# Side-chain swaps in a minibinder against precorrin-2 dehydrogenase

The target was precorrin-2 dehydrogenase from Eubacteriales.

Target sequence: MGEKRMSRQFPIFLDISNKKIYVYGAGKIASRRVMTLLDFSPCLTVVAPQASPKIMEASEAGMLRWVCEKYEAGTVPEDAFMVLAATDDNAVNEAVWRECKGKRIPVNVCSDRSLCDFQFPGIAIKDDVVIGINAGGADHRLAREWTDRIRKEVEKDGYDDQAEKAQNDSKAQKNGPGDQDG

Starting binder: MGPFRRFFVQMFKIIYRIAQNPGYQKEGEEALGKIIKKLKKEGKGLDPKYQKEWKVAYEAALVFYKKVKKGETEDLIKIFRKYFDKYQELAK

Modelled complex:
Amino acid sequence: MGEKRMSRQFPIFLDISNKKIYVYGAGKIASRRVMTLLDFSPCLTVVAPQASPKIMEASEAGMLRWVCEKYEAGTVPEDAFMVLAATDDNAVNEAVWRECKGKRIPVNVCSDRSLCDFQFPGIAIKDDVVIGINAGGADHRLAREWTDRIRKEVEKDGYDDQAEKAQNDSKAQKNGPGDQDG
Amino acid sequence: MGPFRRFFVQMFKIIYRIAQNPGYQKEGEEALGKIIKKLKKEGKGLDPKYQKEWKVAYEAALVFYKKVKKGETEDLIKIFRKYFDKYQELAK
């Protein structure tokens, strides 16, 4: 079944440093988004009854707070700056969305683009430059492909970084960084 | 949260990836070297009120670099937590 294409979305850069951000879920998608968010220094809380090793270690390291609980209706903090509903249960994601709407909190729902107040972009960072990539929200492969392509491109423009990597690649294999969700 | 938190995030990602993939150790060492260079640059002309925060970040990067270079990678998360707790206390 084909999805109806959305209007082109205008990108905005927000200062989320020290903002209270809540992520419901700690699976693969949630973990990728959490790692992306960390680069922007929010006050990050992850709510999930189980978490990936990456989330558990980030919490152990003090980089975020993990609340080891299932979502319960009414518990989204009123002062949340934004929320990601990123569980593997669509009914939970929709319940989080409904609570956020009632509290006027911006929410992204990973399982249903039509419920999102904002899209979570693919991110490439080089020094002070931040590039956000969005492929209309309908095509996860296209967003991921462009994000990977752009990340590789910004590594090329760091000539000393690329020269060092080329010089050192004769000693070890490289693996790409993890994907960022679009 | 202080001006050097982003370096701790970068260092965390590097040491976590080394723990998951021993083949990343050399690339991780190089990435830590780049962090050290950037921290040296940001330390020049730094507002004195951030000097202590900068020093904690710089020392952490040096410790990680040295340990990764020696292949001593088993306690890096614990060491990270120690330096990051110190940094956060200073950045309050």

All structures and binding outcomes described here were computed predictions, not measurements.

## Variant 1: F64L

The swap F64L was predicted to enhance affinity. Neither phenylalanine nor leucine at this position in binder helix 3 made steady contact with the target, so the contacts did not explain the gain. This variant became the parent, the design on which further swaps were made.

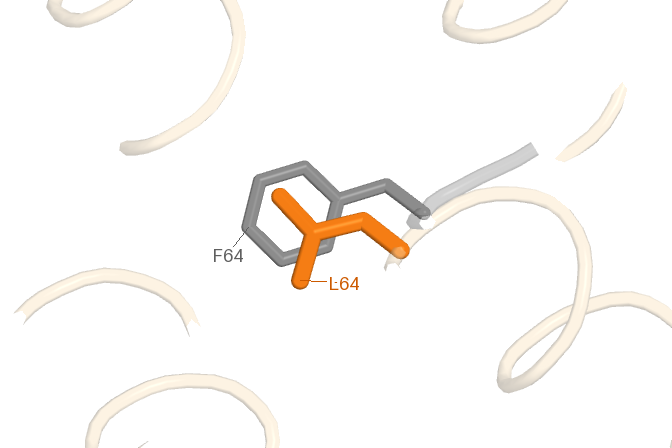
F64L, with the old side chain gray and the new one orange; target residues, blue in close-ups, are too distant to appear. The close-ups each come from a single predicted structure, whose polar contacts are dashed; the description keeps to bonds found in a majority of the models.

## Variant 2: F12E and F84Y

Introduced together, F12E and F84Y were a large setback for predicted binding. In the parent, Phe12 in helix 1 nestled among target Met35, Glu57, Ala58, Ala61 and Met63, while Phe84 in helix 4 met target Gly62 and Met63. The variant could not be placed reliably. A charge in that largely nonpolar patch was probably costly, but the two swaps could not be judged separately.

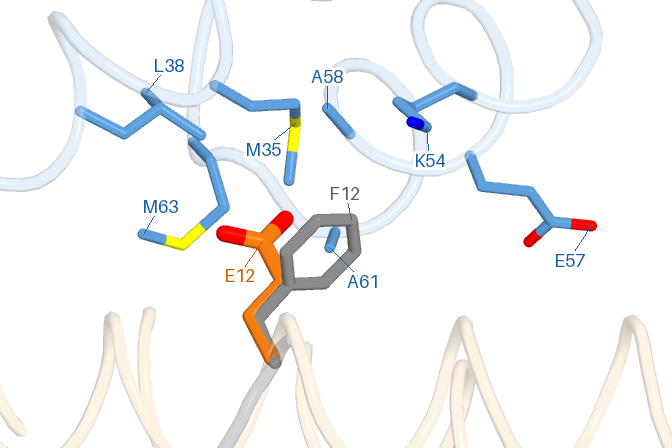
F12E laid onto the parent's pose, with target Met35, Leu38, Glu57, Ala58, Ala61 and Met63.

## Variant 3: F12V

With F12V, modelled binding came out far weaker than for the parent. Again, no dependable binding arrangement emerged. Valine is nonpolar but short, suggesting that binder position 12 needed enough bulk to span the patch as well as hydrophobicity.

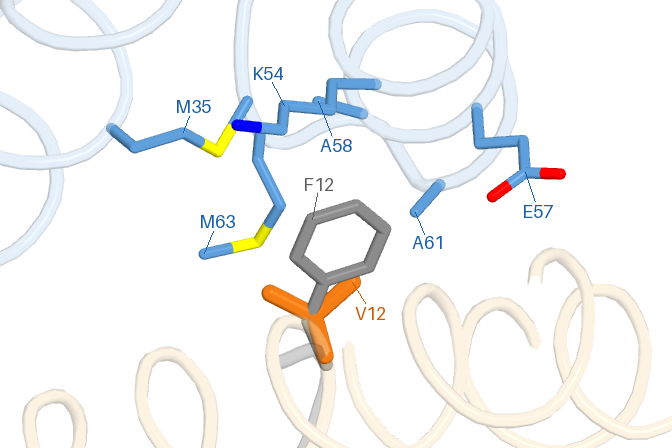
F12V, with target Met35, Glu57, Ala58, Ala61 and Met63.

## Variant 4: A19K and Q20M

The pair A19K and Q20M was computed to enhance affinity. Neither original helix 1 residue had steadily touched the target. In a shifted pose, Lys19 lay against target Glu57 and formed a salt bridge with it, while Met20 only grazed target Pro53 and Glu57. The charge pairing was a plausible cause, though neither swap was tested alone. Both were carried forward.

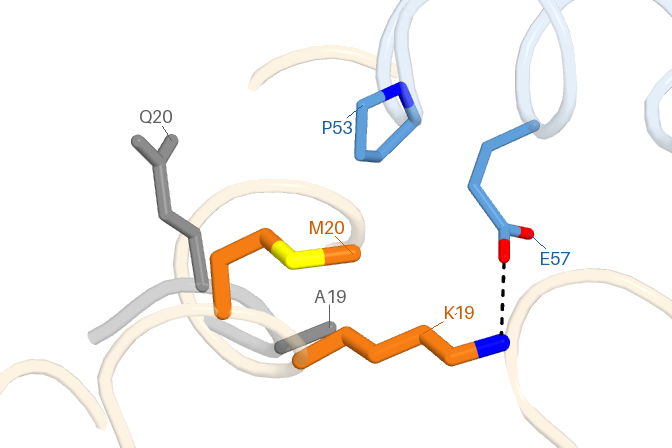
A19K and Q20M, with target Pro53 and Glu57.

## Variant 5: F7Y

Introduced into the new parent, F7Y was neutral for predicted binding. The pose shifted, but neither ring at this helix 1 position engaged the target consistently. The binder kept Phe7.

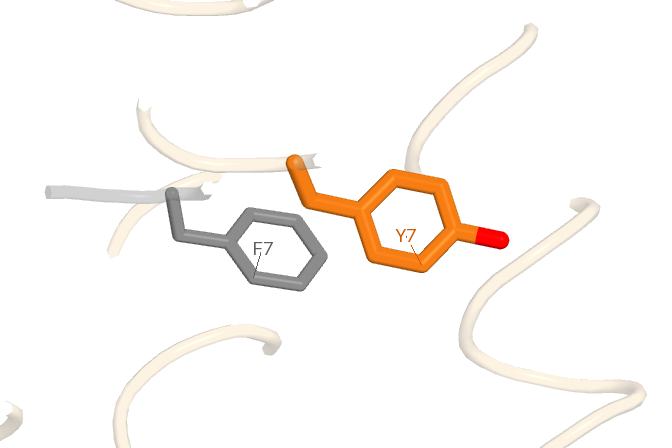
F7Y, with no target residue near enough to draw.

## Variant 6: F80Y and R81E

With F80Y and R81E in helix 4, computed binding came out far weaker than for the parent. Tyr80 preserved contact with target Ala61 and Met63. Arg81 had hydrogen-bonded to the backbone of target Glu60 and touched Ala61 and Gly62, whereas Glu81 reached only Ala61. The binder also shifted, losing its Ile77 contacts. Repulsion from target Glu60 may have contributed, but the swaps' effects were confounded.

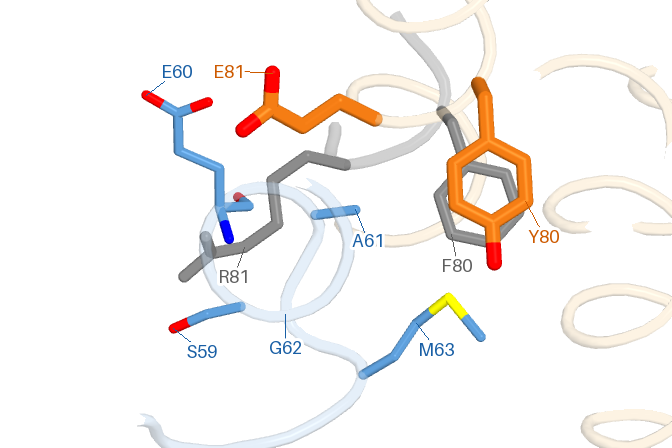
F80Y and R81E, with target Ser59 through Met63.

## Variant 7: R81V

The prediction for R81V was reduced affinity. Valine still touched target Ala61 but lost Gly62 and the hydrogen bond to the Glu60 backbone, and binder Ile77 again left the interface. Neither valine nor glutamate offers arginine's long hydrogen-bond donor, which probably helped hold helix 4 in place. Arg81 stayed.

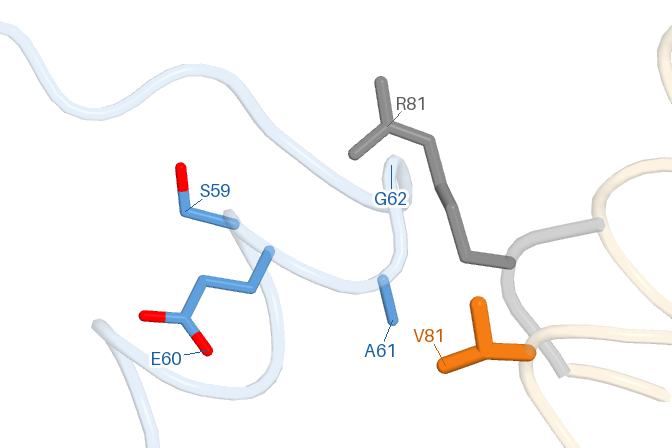
R81V, with target Ser59 through Gly62.

## Variant 8: Y16F

Placed in helix 1, Y16F made little difference to expected binding. Both rings rested against target Pro53, Lys54 and Glu57, but only tyrosine hydrogen-bonded to the Lys54 backbone. That bond apparently added little, perhaps because water can satisfy the same groups. The parent retained Tyr16.

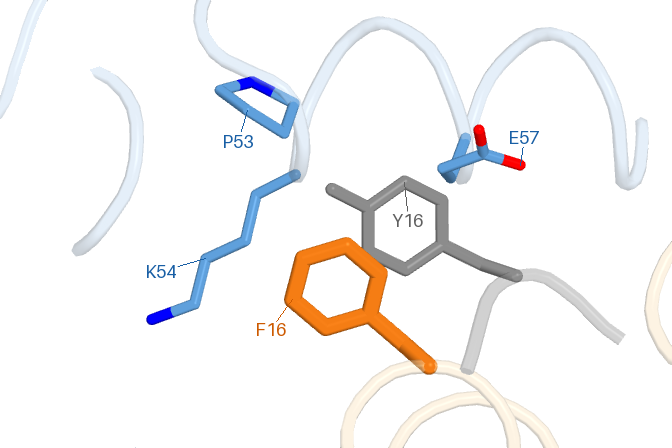
Y16F, with target Pro53, Lys54 and Glu57.

## Variant 9: F12W

With F12W, predicted binding was weaker than for the parent. Tryptophan kept most of phenylalanine's partners but exchanged target Ala61 for Lys54, and binder Ile77 lost contact as the pose moved. The larger ring seemed to fit imperfectly, although it cost less than shrinking to valine.

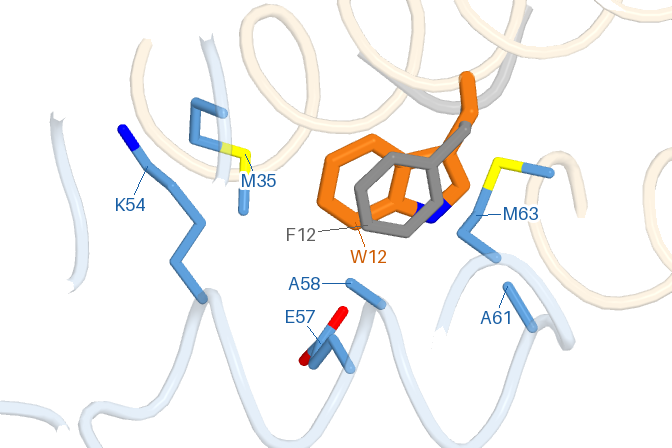
F12W, with target Met35, Lys54, Glu57, Ala58, Ala61 and Met63.

## Variant 10: Y83F

The swap Y83F was modelled as affinity-neutral. This helix 4 position had no lasting target contact with or without its hydroxyl. A shift brought binder Met1 against target Ser41 without evident benefit, and the swap was not kept.

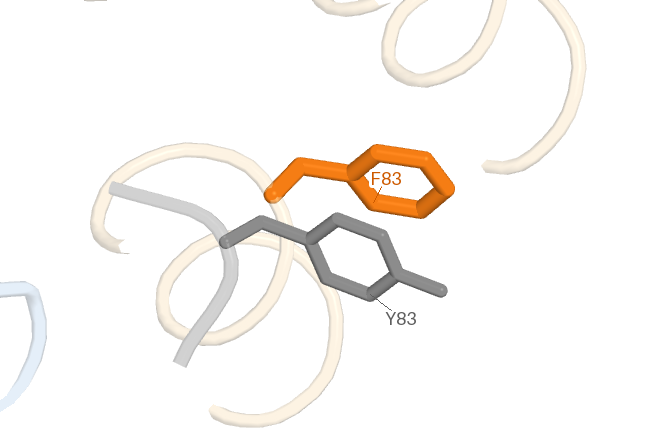
Y83F, with no target residue within drawing range.

## Variant 11: V9I

Introduced into helix 1, V9I was a setback for computed binding. Valine touched target Leu38 and Asp39, and isoleucine also reached Met63 in an altered pose. The extra carbon may have crowded the interface, since an added contact need not mean a better fit. The parent kept Val9.

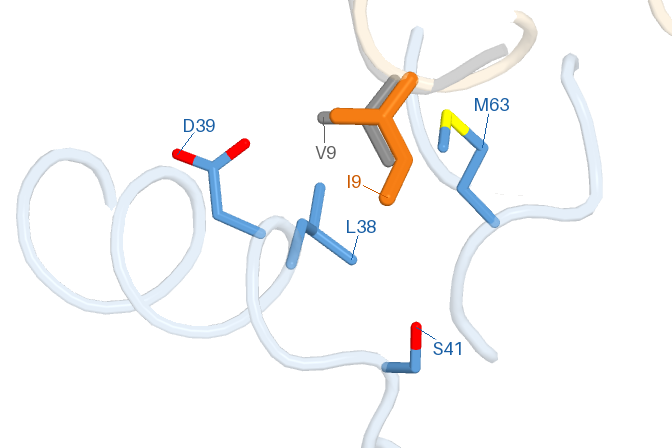
V9I, with target Leu38, Asp39, Ser41 and Met63.

## Variant 12: F80Y

With F80Y alone, modelled binding fell below the parent's, though less steeply than when R81E accompanied it. The pose changed, yet the ring still met target Ala61 and Met63. These nonpolar side chains probably offered the hydroxyl little in return for the water it shed.

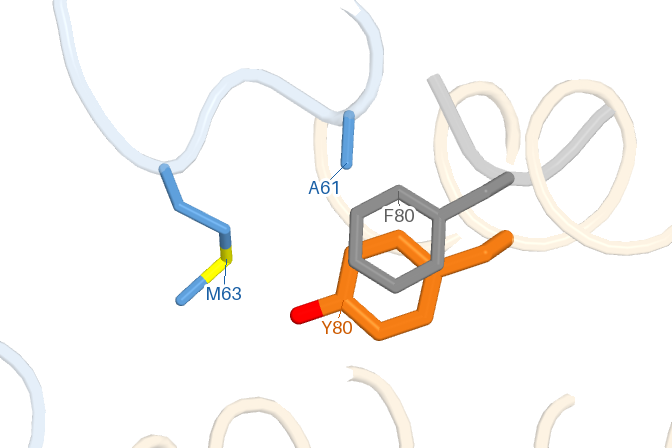
F80Y, with target Ala61 and Met63.

## Variant 13: K19Y

The swap K19Y was predicted to reduce affinity. Tyrosine still leaned on target Glu57 but could not form lysine's salt bridge. This supported the inference that positive charge mattered at binder position 19, and lysine remained.

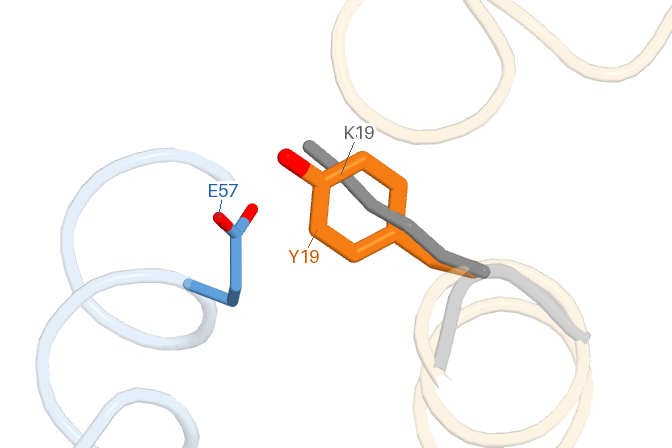
K19Y and target Glu57, with the parent laid onto the variant's pose.

## Variant 14: F80H

Made in the same parent, F80H set back expected binding. Histidine maintained contact with target Met63 but lost Ala61. Both histidine and tyrosine are more polar than phenylalanine, so their results suggested a preference for a nonpolar ring here. Phe80 was retained.

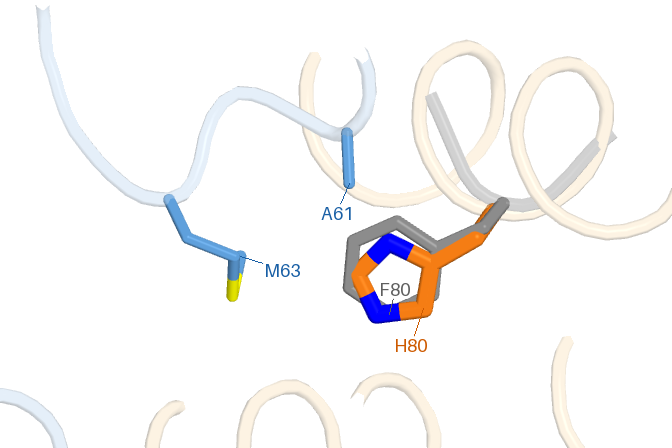
F80H and target Ala61 and Met63, with the parent laid onto the variant's pose.

## Variant 15: R5Y

With R5Y, predicted binding came out stronger than for the parent. Arg5 in helix 1 had touched only target Ser41. Tyrosine kept that contact, settled against target Leu38 and Met63, and hydrogen-bonded to the Leu38 backbone. As the binder shifted, Met1 moved from target Asn18 to Ser41, and Val9 lost target Leu38. A ring tipped with a hydroxyl appeared to suit this mixture of nonpolar side chains and accessible backbone, and the swap was adopted.

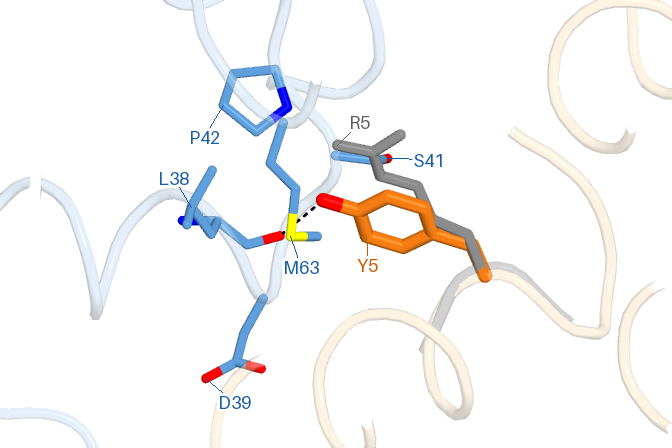
R5Y, with target Leu38, Asp39, Ser41, Pro42 and Met63.

## The final design and the target's preferences

The best design was variant 15, which carried R5Y, A19K, Q20M and F64L. It was predicted to bind far better than the starting binder, with a confidently modelled interface.

Final binder: MGPFYRFFVQMFKIIYRIKMNPGYQKEGEEALGKIIKKLKKEGKGLDPKYQKEWKVAYEAALVLYKKVKKGETEDLIKIFRKYFDKYQELAK

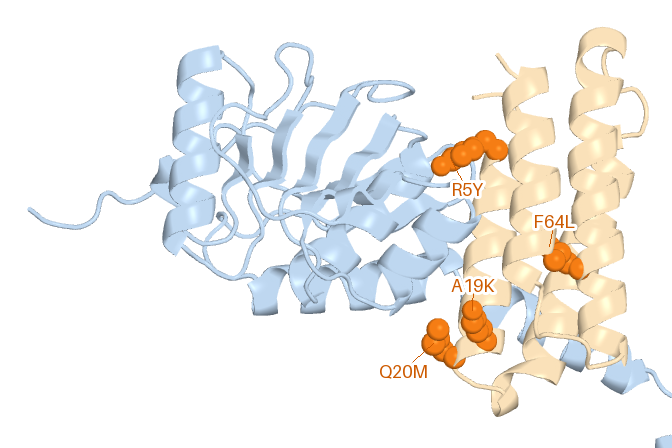
The final complex, with the target pale blue, the binder pale orange and the side chains that differ from the start as orange spheres.

The predictions favored a binder whose helices 1 and 4 covered the nonpolar surface around target Met35, Leu38, Ala58, Ala61 and Met63. Among the residues tried, phenylalanine did best at binder positions 12 and 80, valine at 9 and tyrosine at 5, while either tyrosine or phenylalanine served at 16. Around this core they favored Lys19, paired with target Glu57, and Arg81, bonded to the backbone of target Glu60.

Binder Met1, Ile77 and Phe84 also made contact, and Lys13 formed a salt bridge with target Asp39, but none was varied alone. Away from the interface, binder Leu64 helped for reasons that remained unclear.

By these predictions, the changes to avoid in the binder were a smaller, larger or probably a charged residue at 12, extra bulk at 9, a more polar ring at 80, and loss of the long, positive side chains at 19 and 81.